Interviewer: The target is the putative mRNA interferase YoeB, from bacteria. Its sequence is: MMIETDKESEEYTFEYTKKYASDIVLHKKSGQKKLLDKIASFLEELSQHPITGTGQVEPLKGYSERNVYSRRIDKKHRLIYEVFEDKKRVALLSAYGHYDE
The starting antibody, heavy chain then light, each numbered sequentially, is: VH: EVQLVESGGVVVQPGGSLRLSCAASGFTFSRYDMSWVRQAPGKGLEWVSLIRRDDGSTYYADSVKGRFTISRDNSKNSLYLQMSSLRAEDTALYYCASARQVPLLPFSYALDVWGKGTTVTVSS VL: DIQMTQSPSSLSASVGDRVTITCQASQVDDSSLNWYQQKPGKAPKLLIYDDWRLHTGVPSRFSGSGSGTDFTFTISSLQPEDIATYYCQQSLNYLLTFGPGTKVDIK

A model of the two together, with the target as the first chain:
Amino acid sequence: MMIETDKESEEYTFEYTKKYASDIVLHKKSGQKKLLDKIASFLEELSQHPITGTGQVEPLKGYSERNVYSRRIDKKHRLIYEVFEDKKRVALLSAYGHYDE
Amino acid sequence: EVQLVESGGVVVQPGGSLRLSCAASGFTFSRYDMSWVRQAPGKGLEWVSLIRRDDGSTYYADSVKGRFTISRDNSKNSLYLQMSSLRAEDTALYYCASARQVPLLPFSYALDVWGKGTTVTVSS
Amino acid sequence: DIQMTQSPSSLSASVGDRVTITCQASQVDDSSLNWYQQKPGKAPKLLIYDDWRLHTGVPSRFSGSGSGTDFTFTISSLQPEDIATYYCQQSLNYLLTFGPGTKVDIK
């Protein structure tokens, strides 16, 4: 048995938006393996503790009425996501680009 | 030890019905999506069906849609394939496999653990 | 359904040779591609998943690359135990499709 697919203690479920999915495809086409691994590690953390952890977690301004956060993937790219605490859901909004670049 | 053991494969007549079973052990069955894959004698692999762990959603290859039904019973650590309206081209070795979502995208699967298969022969 | 092709359908090579197998899919969207090894009389084994990721316990001579519709599987130095049929498999929208397979033999 080589793939351990699930964690017993998963708290949050994901909503995978079309923008996020297309961003992942872009990174795959660019051969960005380390970047993709970093995003995968963020998703593991998000399933347990979406607003704490690695990647310099920051709430995003301009979304003050929504619980939108970013994590730094690298110099150029951020993972942007929204947390719905009452539903224990995380919406993955984008994984490409940087809004103040 | 992780194992998947298929059973129920027999010789049946065209138009007949048959239920295959897959018994899982050595892992928490309810936490895995499950799939059936078949291989006709001397031929390649053909995906048959998948069932999700969370909501029980089912997916089928076009070649079996409407004739086969995948189901699972988590209390028995068992996966099933109910086959009906069987045809000669359904003759194959049927494998049970655990499905794992690839990182980052929820609707993409790799098949990690495989059983040894059970043989279904559809002939007059 | 996704349509997949593999090239070549079969090959023979010497121990130590670099072996390359290609796989093409009919669709490009949100897909991933996996590679399996099936030795005669045995169930398939997962080798590569998500285009390039090496499955645990798989020797490093195996690798995968590509994206979109064009994918490549490589054995950097063919070994006698690598005699098998190799299948690619694409997964998209919860559906799975296998390629027709490539039979690899030793000269």
């Amino acid at each position: 048995m080589m793939i351990e697919t699930d964690k017993e203690s998963e708290e949050y479920t994901f909503e995978y938006t079309k923008k996020y999915a297309s961003d992942i495809v872009l990174h795959k086409k660019s051969g960005q393996k380390k970047l993709l691994d970093k995003i995968a590690s963020f998703l593991e953390e998000l399933s347990q503790h979406p607003i704490t952890g690695t990647g310099q977690v920051e709430p995003l301004k301009g979304y003050s009425e929504r619980n939108v956060y970013s994590r730094r993937i690298d110099k150029k790219h951020r993972l942007i996501y929204e947390v719905f605490e009452d539903k224990k859901r995380v919406a993955l909004l984008s994984a490409y680009g940087h809004y103040d670049e | 030890e992780v194992q998947l053991v298929e059973s129920g494969g027999v010789v049946v007549q065209p138009g007949g019905s048959l239920r295959l079973s897959c018994a899982a052990s050595g892992f928490t069955f309810s936490r895995y999506d499950m799939s059936w894959v078949r291989q006709a004698p001397g031929k390649g692999l053909e995906w048959v069906s998948l069932i999700r762990r969370d909501d029980g959603s089912t997916y089928y290859a076009d070649s079996v849609k409407g004739r086969f039904t995948i189901s699972r019973d988590n209390s028995k650590n068992s996966l099933y394939l109910q086959m009906s309206s069987l045809r000669a081209e359904d003759t194959a070795l049927y494998y049970c496999a655990s499905a794992r979502q690839v990182p980052l995208l929820p609707f993409s699967y790799a098949l990690d653990v495989w059983g040894k298969g059970t043989t279904v022969t559809v002939s007059s | 359904d996704i349509q997949m092709t593999q090239s070549p359908s079969s090959l023979s090579a010497s121990v130590g040779d670099r072996v390359t197998i290609t796989c093409q899919a009919s669709q490009v969207d949100d897909s991933s591609l996996n590679w399996y090894q099936q030795k005669p009389g045995k169930a398939p084994k997962l080798l590569i998943y998500d285009d390039w990721r090496l499955h645990t316990g798989v020797p490093s001579r195996f690798s995968g690359s590509g994206s979109g519709t064009d994918f490549t599987f490589t054995i950097s130095s063919l070994q006698p135990e690598d005699i098998a049929t190799y299948y690619c498999q694409q997964s998209l929208n919860y559906l799975l499709t296998f390629g027709p397979g490539t039979k690899v033999d030793i000269k």
Every structure and outcome we discuss is a structure prediction model's output; none has been tested by experiment. With heavy Pro103Leu and heavy Leu104Thr, both in CDR-H3, is predicted binding to the target tightened or loosened?

Designer: Tightened, by the predictions, and the pair becomes the reference. Heavy Pro103 makes only slight contact with target Ala40. Leu103 packs against Ile3, Phe14, Leu43 and Glu44, and its backbone hydrogen-bonds with Met1 and Tyr16. Thr104 keeps the backbone hydrogen bond to Tyr20 and the packing on Ile39 and Ala40, but gives up Ile24 and Leu36. The new greasy contacts at 103 probably help, though the two mutations can't be separated.

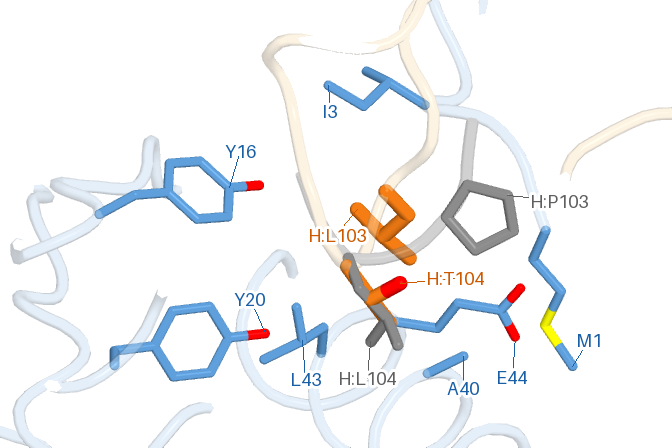
Heavy Pro103Leu and Leu104Thr, with the old side chains gray, the new ones orange and target residues including Ile3, Tyr16, Tyr20 and Leu43 blue. In every panel, a dashed line is a polar contact in that particular model; only those that persist from model to model count as bonds in the text.

Interviewer: Verdict on light Asp50Phe, in CDR-L2?

Designer: Detrimental, the model predicts, so the reference stands. Light Asp50 forms a salt bridge with target Lys28. Phe50 lies against Lys28 and Leu36 instead. The likely cost is the lost charge pairing: an aromatic ring can cover a lysine, but it can't neutralise it.

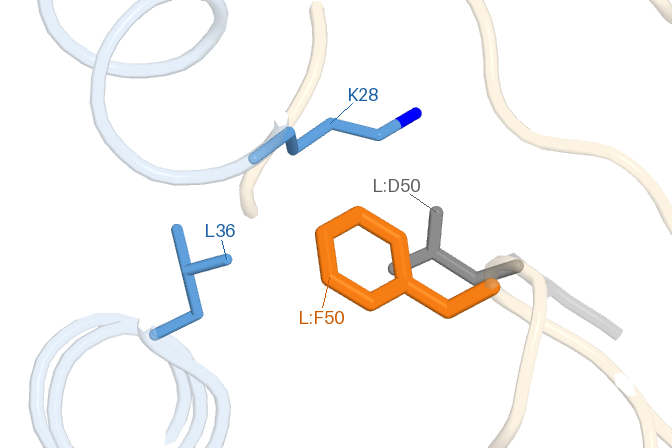
Light Asp50Phe beside target residues Lys28 and Leu36.

Interviewer: How would you characterise the predicted impact of heavy Leu105Val, in CDR-H3, on the bound state?

Designer: The bound state is stabilised, according to the model, and Val105 joins the reference. The contacts don't show why. Heavy Leu105 packs on target Ala21 and Ile24, whereas Val105 only grazes Tyr16 and Lys28. In the light chain, Asp30 loses its packing on Val25 and Tyr49 its hydrogen bond to the backbone of Met1. On paper that is a thinner interface, so the gain stays unexplained.

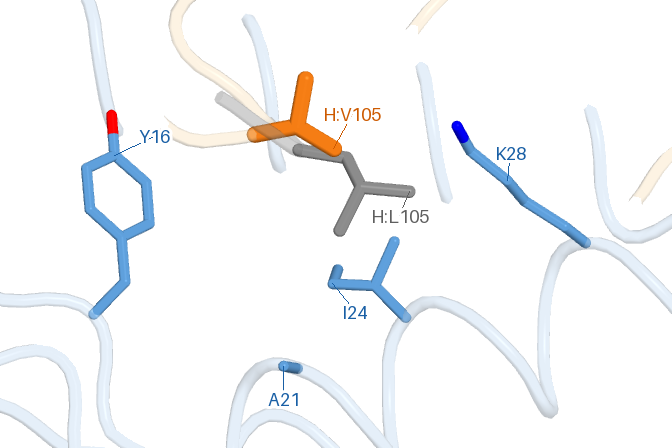
Heavy Leu105Val near target residues Tyr16, Ala21, Ile24 and Lys28.

Interviewer: Weaker or stronger, as predicted: the binder with heavy Arg100Tyr, also in CDR-H3?

Designer: Neither; it comes out about level, and the reference keeps Arg100. That arginine has only a loose contact with target Glu44. Tyr100 packs on Ile3 and hydrogen-bonds to Glu44, while heavy Phe27 and Tyr32 pick up packing on Met2. Those extra contacts bring no predicted gain, a reminder that counting contacts isn't the same as ranking designs.

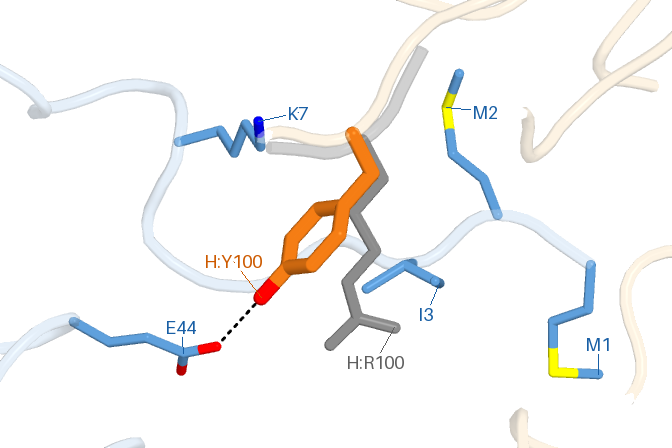
Heavy Arg100Tyr, with target residues Met1, Met2, Ile3, Lys7 and Glu44 drawn.

Interviewer: I am working through a panel of designs and would appreciate your view: do heavy Arg31Val, in CDR-H1, and heavy Arg100Val, in CDR-H3, together make the binder stick better to the target?

Designer: No, predicted binding stays roughly where it was, and neither is carried forward. Heavy Arg31 lies loosely by target Asp6, Glu8 and Ser9; Val31 packs on Ser9 alone. Arg100 has its slight touch on Glu44, and Val100 has no steady contact. Neither arginine has a firm partner here, which probably explains why losing both costs so little.

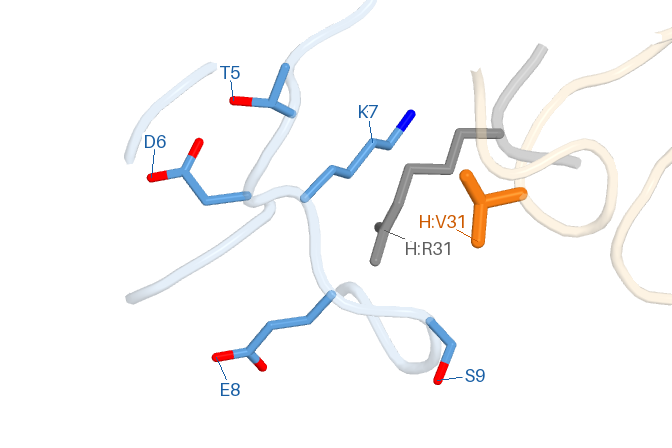
Heavy Arg31Val, one of the trial's two mutations, near target residues Thr5, Asp6, Lys7, Glu8 and Ser9.

Interviewer: Do heavy Gln101Ser, in CDR-H3, and light Asp29Tyr, in CDR-L1, favour predicted binding or disfavour it?

Designer: They disfavour it, in the model's ranking, and the reference is unchanged. Position 101 has no steady target contact with either residue. Light Asp29 packs against target Val25, and Tyr29 loses that contact. This makes the light-chain mutation the likelier culprit, but the two were tried only together.

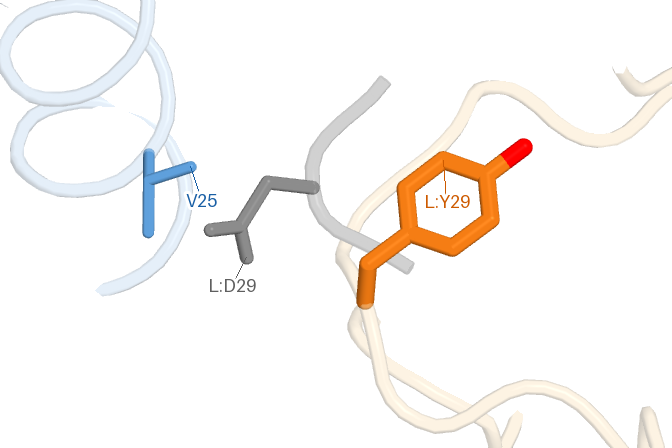
Light Asp29Tyr, one of the trial's two mutations, near target residue Val25.

Interviewer: With heavy Pro106Arg, in CDR-H3, is predicted binding tightened or loosened?

Designer: Loosened, and by a wide margin in the predictions; Pro106 stays. Heavy Pro106 packs on target Tyr16. With Arg106 the model can't settle on a trustworthy bound arrangement, so there are no new contacts worth reading. A long charged side chain probably doesn't suit the place of a compact, nonpolar one.

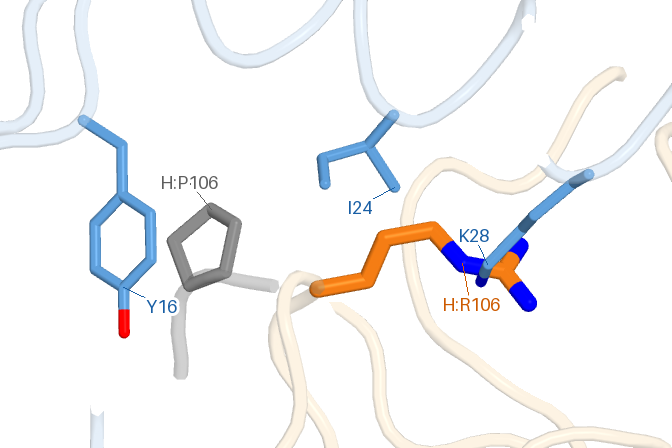
Heavy Pro106Arg, the variant laid onto the earlier design's pose, with target residues Tyr16, Ile24 and Lys28.

Interviewer: Verdict on heavy Pro106Ser, at the same position?

Designer: Detrimental, again by a large predicted margin, and the reference holds. Ser106 gains a hydrogen bond to target Lys28, but the binder shifts. The backbone of heavy Thr104 now bonds to Tyr16 instead of Tyr20, Val105 takes over Tyr20, and Leu103 loses its bond to Tyr16. Proline's ring restricts the backbone, so losing that stiffness may be what lets the loop slip.

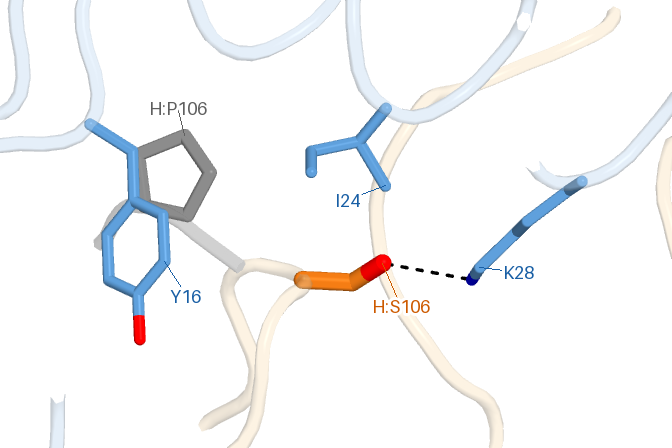
Heavy Pro106Ser, the old binder laid onto the new pose, with target residues Tyr16, Ile24 and Lys28.

Interviewer: How would you characterise the predicted impact of heavy Thr104Arg, in CDR-H3, on the bound state?

Designer: The bound state is strongly destabilised, the model predicts, so Thr104 stays. The backbone hydrogen bond to target Tyr20 survives, but Arg104 trades packing on Ala40 for Ile24 and ends up near Lys28. The pose moves, and light Asp50 loses its salt bridge with that lysine. Bringing positive charge towards a lysine is the probable fault.

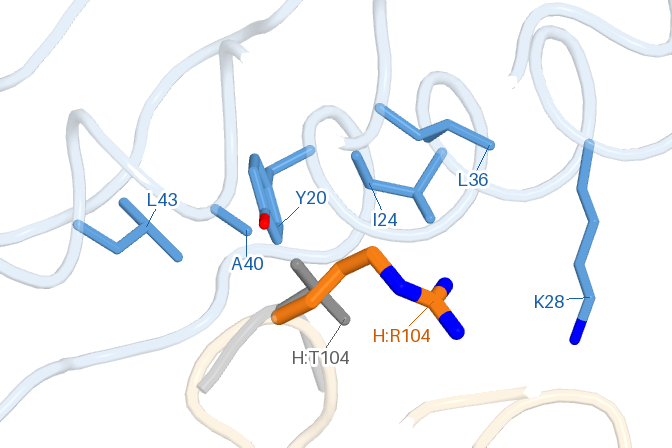
Heavy Thr104Arg among target residues Tyr20, Ile24, Lys28, Leu36, Ala40 and Leu43.

Interviewer: Weaker or stronger, as predicted: the binder with light Asp30Leu, in CDR-L1?

Designer: Stronger, by the model's ranking, and Leu30 enters the reference. Light Asp30 only brushes target Ala21. Leu30 packs on Ala21, Ile24, Val25 and the length of Lys28. A nonpolar side chain fits this largely greasy surface better than a charged one, which is the likely reason.

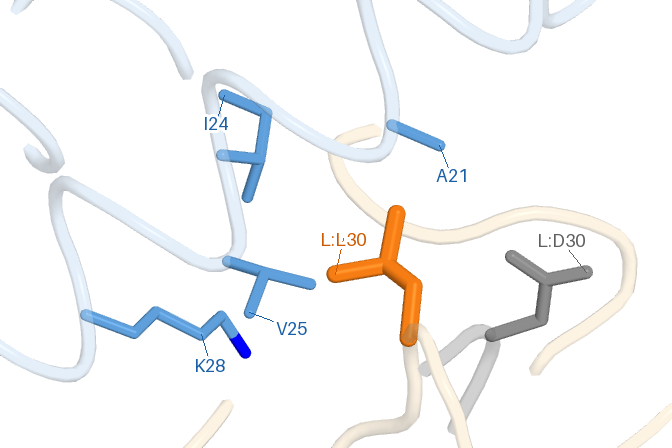
Light Asp30Leu against target residues Ala21, Ile24, Val25 and Lys28.

Interviewer: Next in the panel, does light His55Arg, in CDR-L2, make the binder stick better to the target, as predicted?

Designer: No, predicted binding stays roughly where it was, and His55 remains in the reference. It hydrogen-bonds to the backbone of target Met1; Arg55 has no steady contact. Light Trp52 also loses its packing on Leu36. The bond to Met1 seems to contribute little.

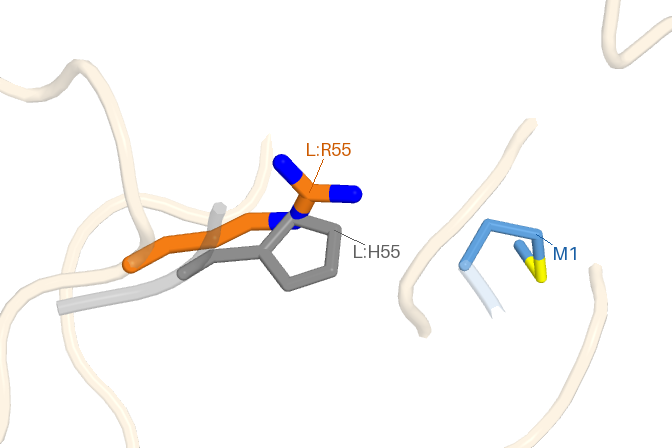
Light His55Arg near target residue Met1.

Interviewer: Do heavy Arg100Tyr and heavy Leu103Phe, both in CDR-H3, favour predicted binding or disfavour it?

Designer: They disfavour it, the model suggests, so neither is kept. Tyr100 packs on target Ile3. Phe103 keeps Leu103's packing on Phe14, Leu43 and Glu44 and its backbone bond to Tyr16, and adds Lys7 and Ser47. The contacts therefore grow, and don't explain the loss. Arg100Tyr alone was about neutral in an earlier reference, which points tentatively at Phe103.

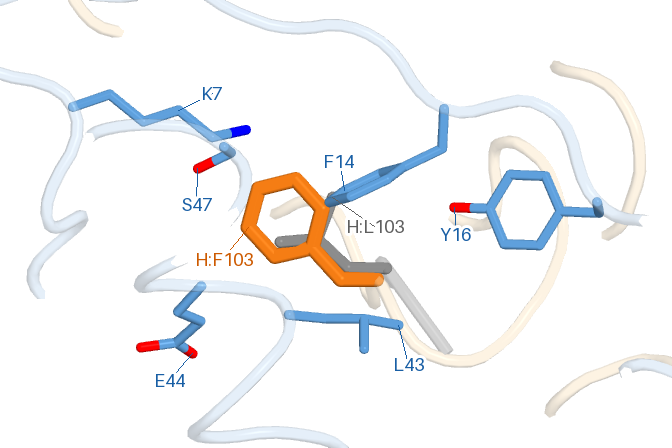
Heavy Leu103Phe, one of the trial's two mutations, with target residues Lys7, Phe14, Tyr16, Leu43, Glu44 and Ser47.

Interviewer: With heavy Thr104Leu, light Leu30Asp and light Arg53Ile, in CDR-H3, CDR-L1 and CDR-L2, is predicted binding tightened or loosened?

Designer: Loosened, and heavily so in the predictions; the reference is untouched. Heavy Leu104 keeps the backbone bond to target Tyr20 and packs on Ile24, Leu36 and Ile39. On the light chain, Asp30 makes only faint contact with Ala21 and Val25, and Ile53 loses Arg53's salt bridge with Asp37. Lost greasy packing and lost charge pairing are both plausible causes, but the shares can't be divided.

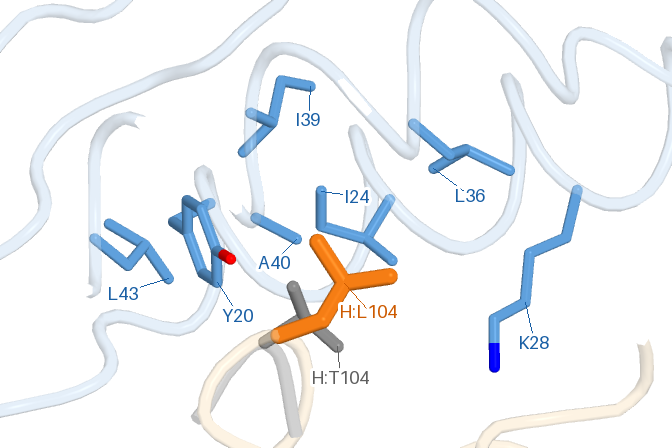
Heavy Thr104Leu, one of the trial's three mutations, among target residues including Tyr20, Ile24, Leu36, Ile39 and Ala40.

Interviewer: Verdict on heavy Asp112Gly, in CDR-H3, with light Ser31Asn, in CDR-L1, and light Arg53Lys, in CDR-L2?

Designer: Beneficial, the model predicts, and all three enter the reference. Heavy Asp112 packs on target Met1 and Met2 and hydrogen-bonds to their backbone; Gly112 has no steady contact. Light Asn31 keeps the backbone bond to Lys28, and Lys53 keeps the salt bridge with Asp37. Light Trp52 loses Leu36. Nothing visible is gained, so the improvement is unexplained and belongs to the trio.

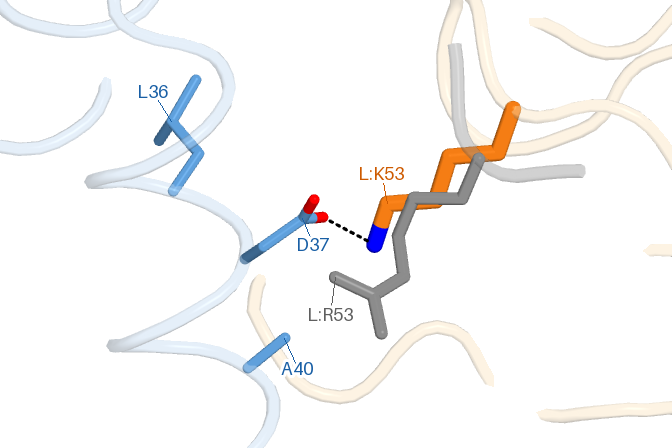
Light Arg53Lys, one of the trial's three mutations, with target residues Leu36, Asp37 and Ala40.

Interviewer: How would you characterise the predicted impact of light Leu30Tyr, in CDR-L1, on the bound state?

Designer: The bound state is strongly destabilised, in the model's view, and Leu30 stays. Tyr30 still packs on target Ala21 and Val25 but loses Ile24 and Lys28. The larger, partly polar ring probably fills this spot less well than leucine.

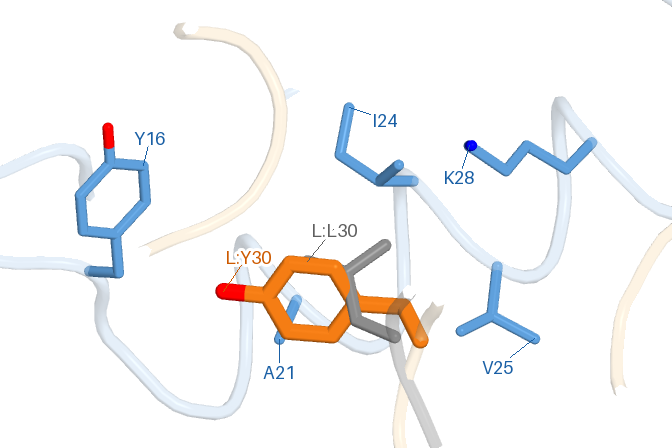
Light Leu30Tyr near target residues Tyr16, Ala21, Ile24, Val25 and Lys28.

Interviewer: Weaker or stronger, as predicted: the binder with heavy Arg31Gln, in CDR-H1, plus light Leu30Tyr?

Designer: Weaker, by a large predicted margin, so the reference is kept. Heavy Gln31 hovers near target Asp6, Lys7 and Glu8, much as Arg31 does near Asp6 and Glu8. Tyr30 again loses Ile24 and Lys28, and this time the pose shifts. Since Tyr30 alone fares as badly against this same reference, it is the likelier cause.

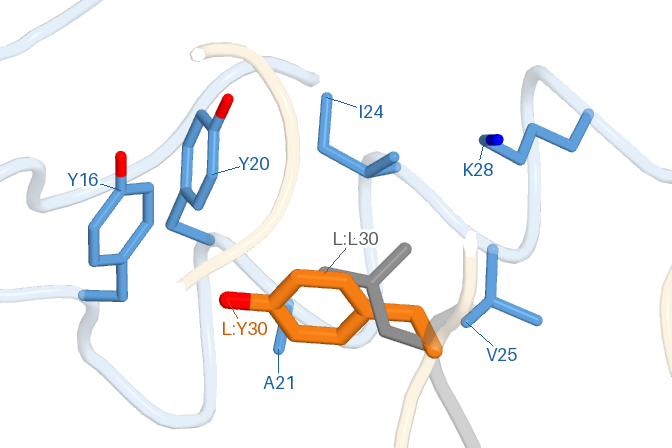
Light Leu30Tyr, one of the trial's two mutations, with target residues including Tyr20, Ala21, Ile24, Val25 and Lys28.

Interviewer: Do light Ser32Asn, in CDR-L1, and light Trp52Ile, in CDR-L2, make the binder stick better to the target, as predicted?

Designer: No, they make predicted binding far worse, and neither is adopted. Light Ser32 touches target Lys28 only lightly, and Asn32 not steadily at all. Trp52 packs on Lys33 and Asp37; Ile52 loses both. The pose shifts, and heavy Thr104 loses its backbone bond to Tyr20. Losing tryptophan's broad surface is the likelier problem, though the pair isn't separated.

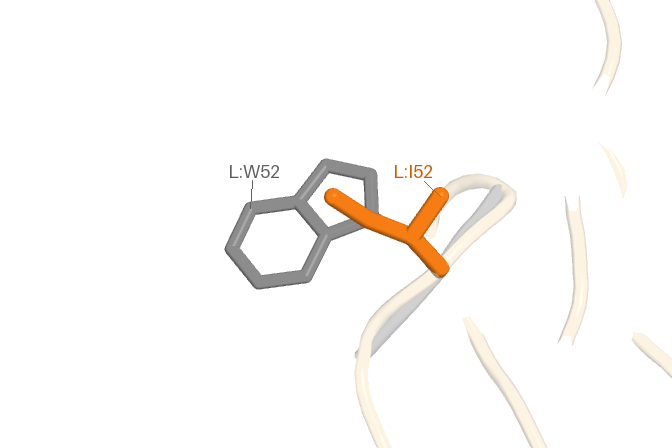
Light Trp52Ile, the old binder laid onto the new pose, with no target residue close enough to be drawn.

Interviewer: Does heavy Arg31Ile, in CDR-H1, favour predicted binding or disfavour it?

Designer: Neither, it seems from the predictions, and Arg31 stays. It sits loosely by target Asp6 and Glu8, while Ile31 just touches Lys7. With so little contact either way, the side chain probably matters little.

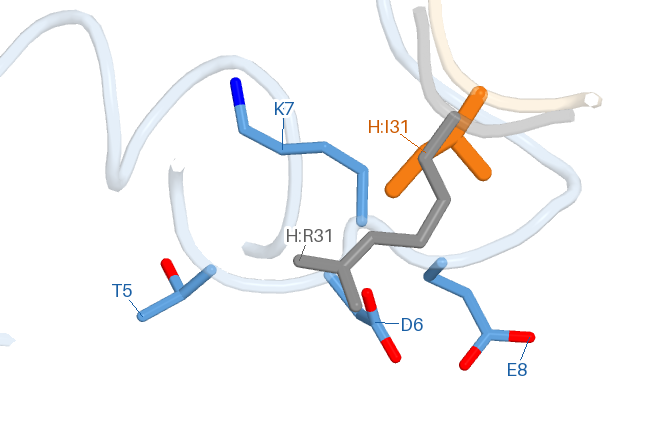
Heavy Arg31Ile near target residues Thr5, Asp6, Lys7 and Glu8.

Interviewer: Which design stands as the overall best?

Designer: The reference from the trial of heavy Asp112Gly, light Ser31Asn and light Arg53Lys. It also carries heavy Pro103Leu, Leu104Thr and Leu105Val, and light Asp30Leu. It is predicted to be far better than the start, with a confident interface. Its sequence is: VH: EVQLVESGGVVVQPGGSLRLSCAASGFTFSRYDMSWVRQAPGKGLEWVSLIRRDDGSTYYADSVKGRFTISRDNSKNSLYLQMSSLRAEDTALYYCASARQVLTVPFSYALGVWGKGTTVTVSS VL: DIQMTQSPSSLSASVGDRVTITCQASQVDLNSLNWYQQKPGKAPKLLIYDDWKLHTGVPSRFSGSGSGTDFTFTISSLQPEDIATYYCQQSLNYLLTFGPGTKVDIK

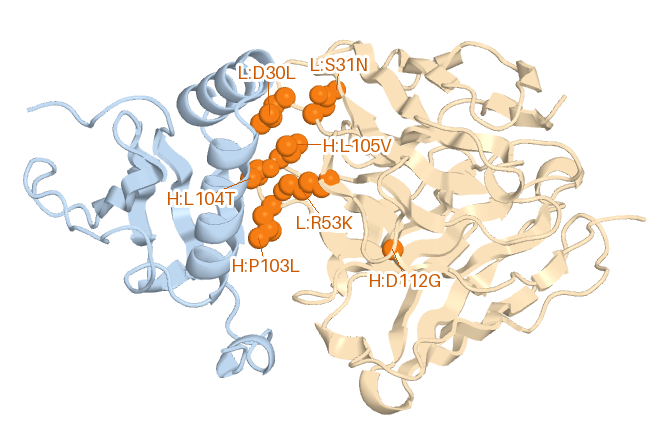
The whole final complex, target pale blue and binder pale orange, with side chains that differ from the start as orange spheres.

Interviewer: So what does this target want from a binder?

Designer: The predictions favour a snug, mostly nonpolar CDR-H3 and a light chain that pairs charges around it. At heavy 103, leucine reaches target Phe14 and Leu43; phenylalanine looks no better, though it was tried only alongside Tyr100. At 104, threonine suits the spot by Tyr20 and Ala40, and arginine should be avoided near Lys28. Leucine there is doubtful, having failed only in company. Valine is favoured at 105, for reasons the contacts don't reveal. Proline at 106 looks essential: both arginine and serine are predicted to do great harm.

On the light chain, position 30 wants leucine against Ala21, Ile24, Val25 and Lys28, not tyrosine or aspartate. Position 50 wants a negative charge for Lys28, and 53 a positive one for Asp37, where arginine and lysine both make the bridge. Keep tryptophan at 52, with some doubt because its replacement came with another mutation. Heavy 31 and 100 and light 55 look tolerant, so they are poor places to seek large gains. And don't judge a mutation by its contacts alone: here, extra contacts sometimes bring no predicted benefit, and some predicted gains come without them.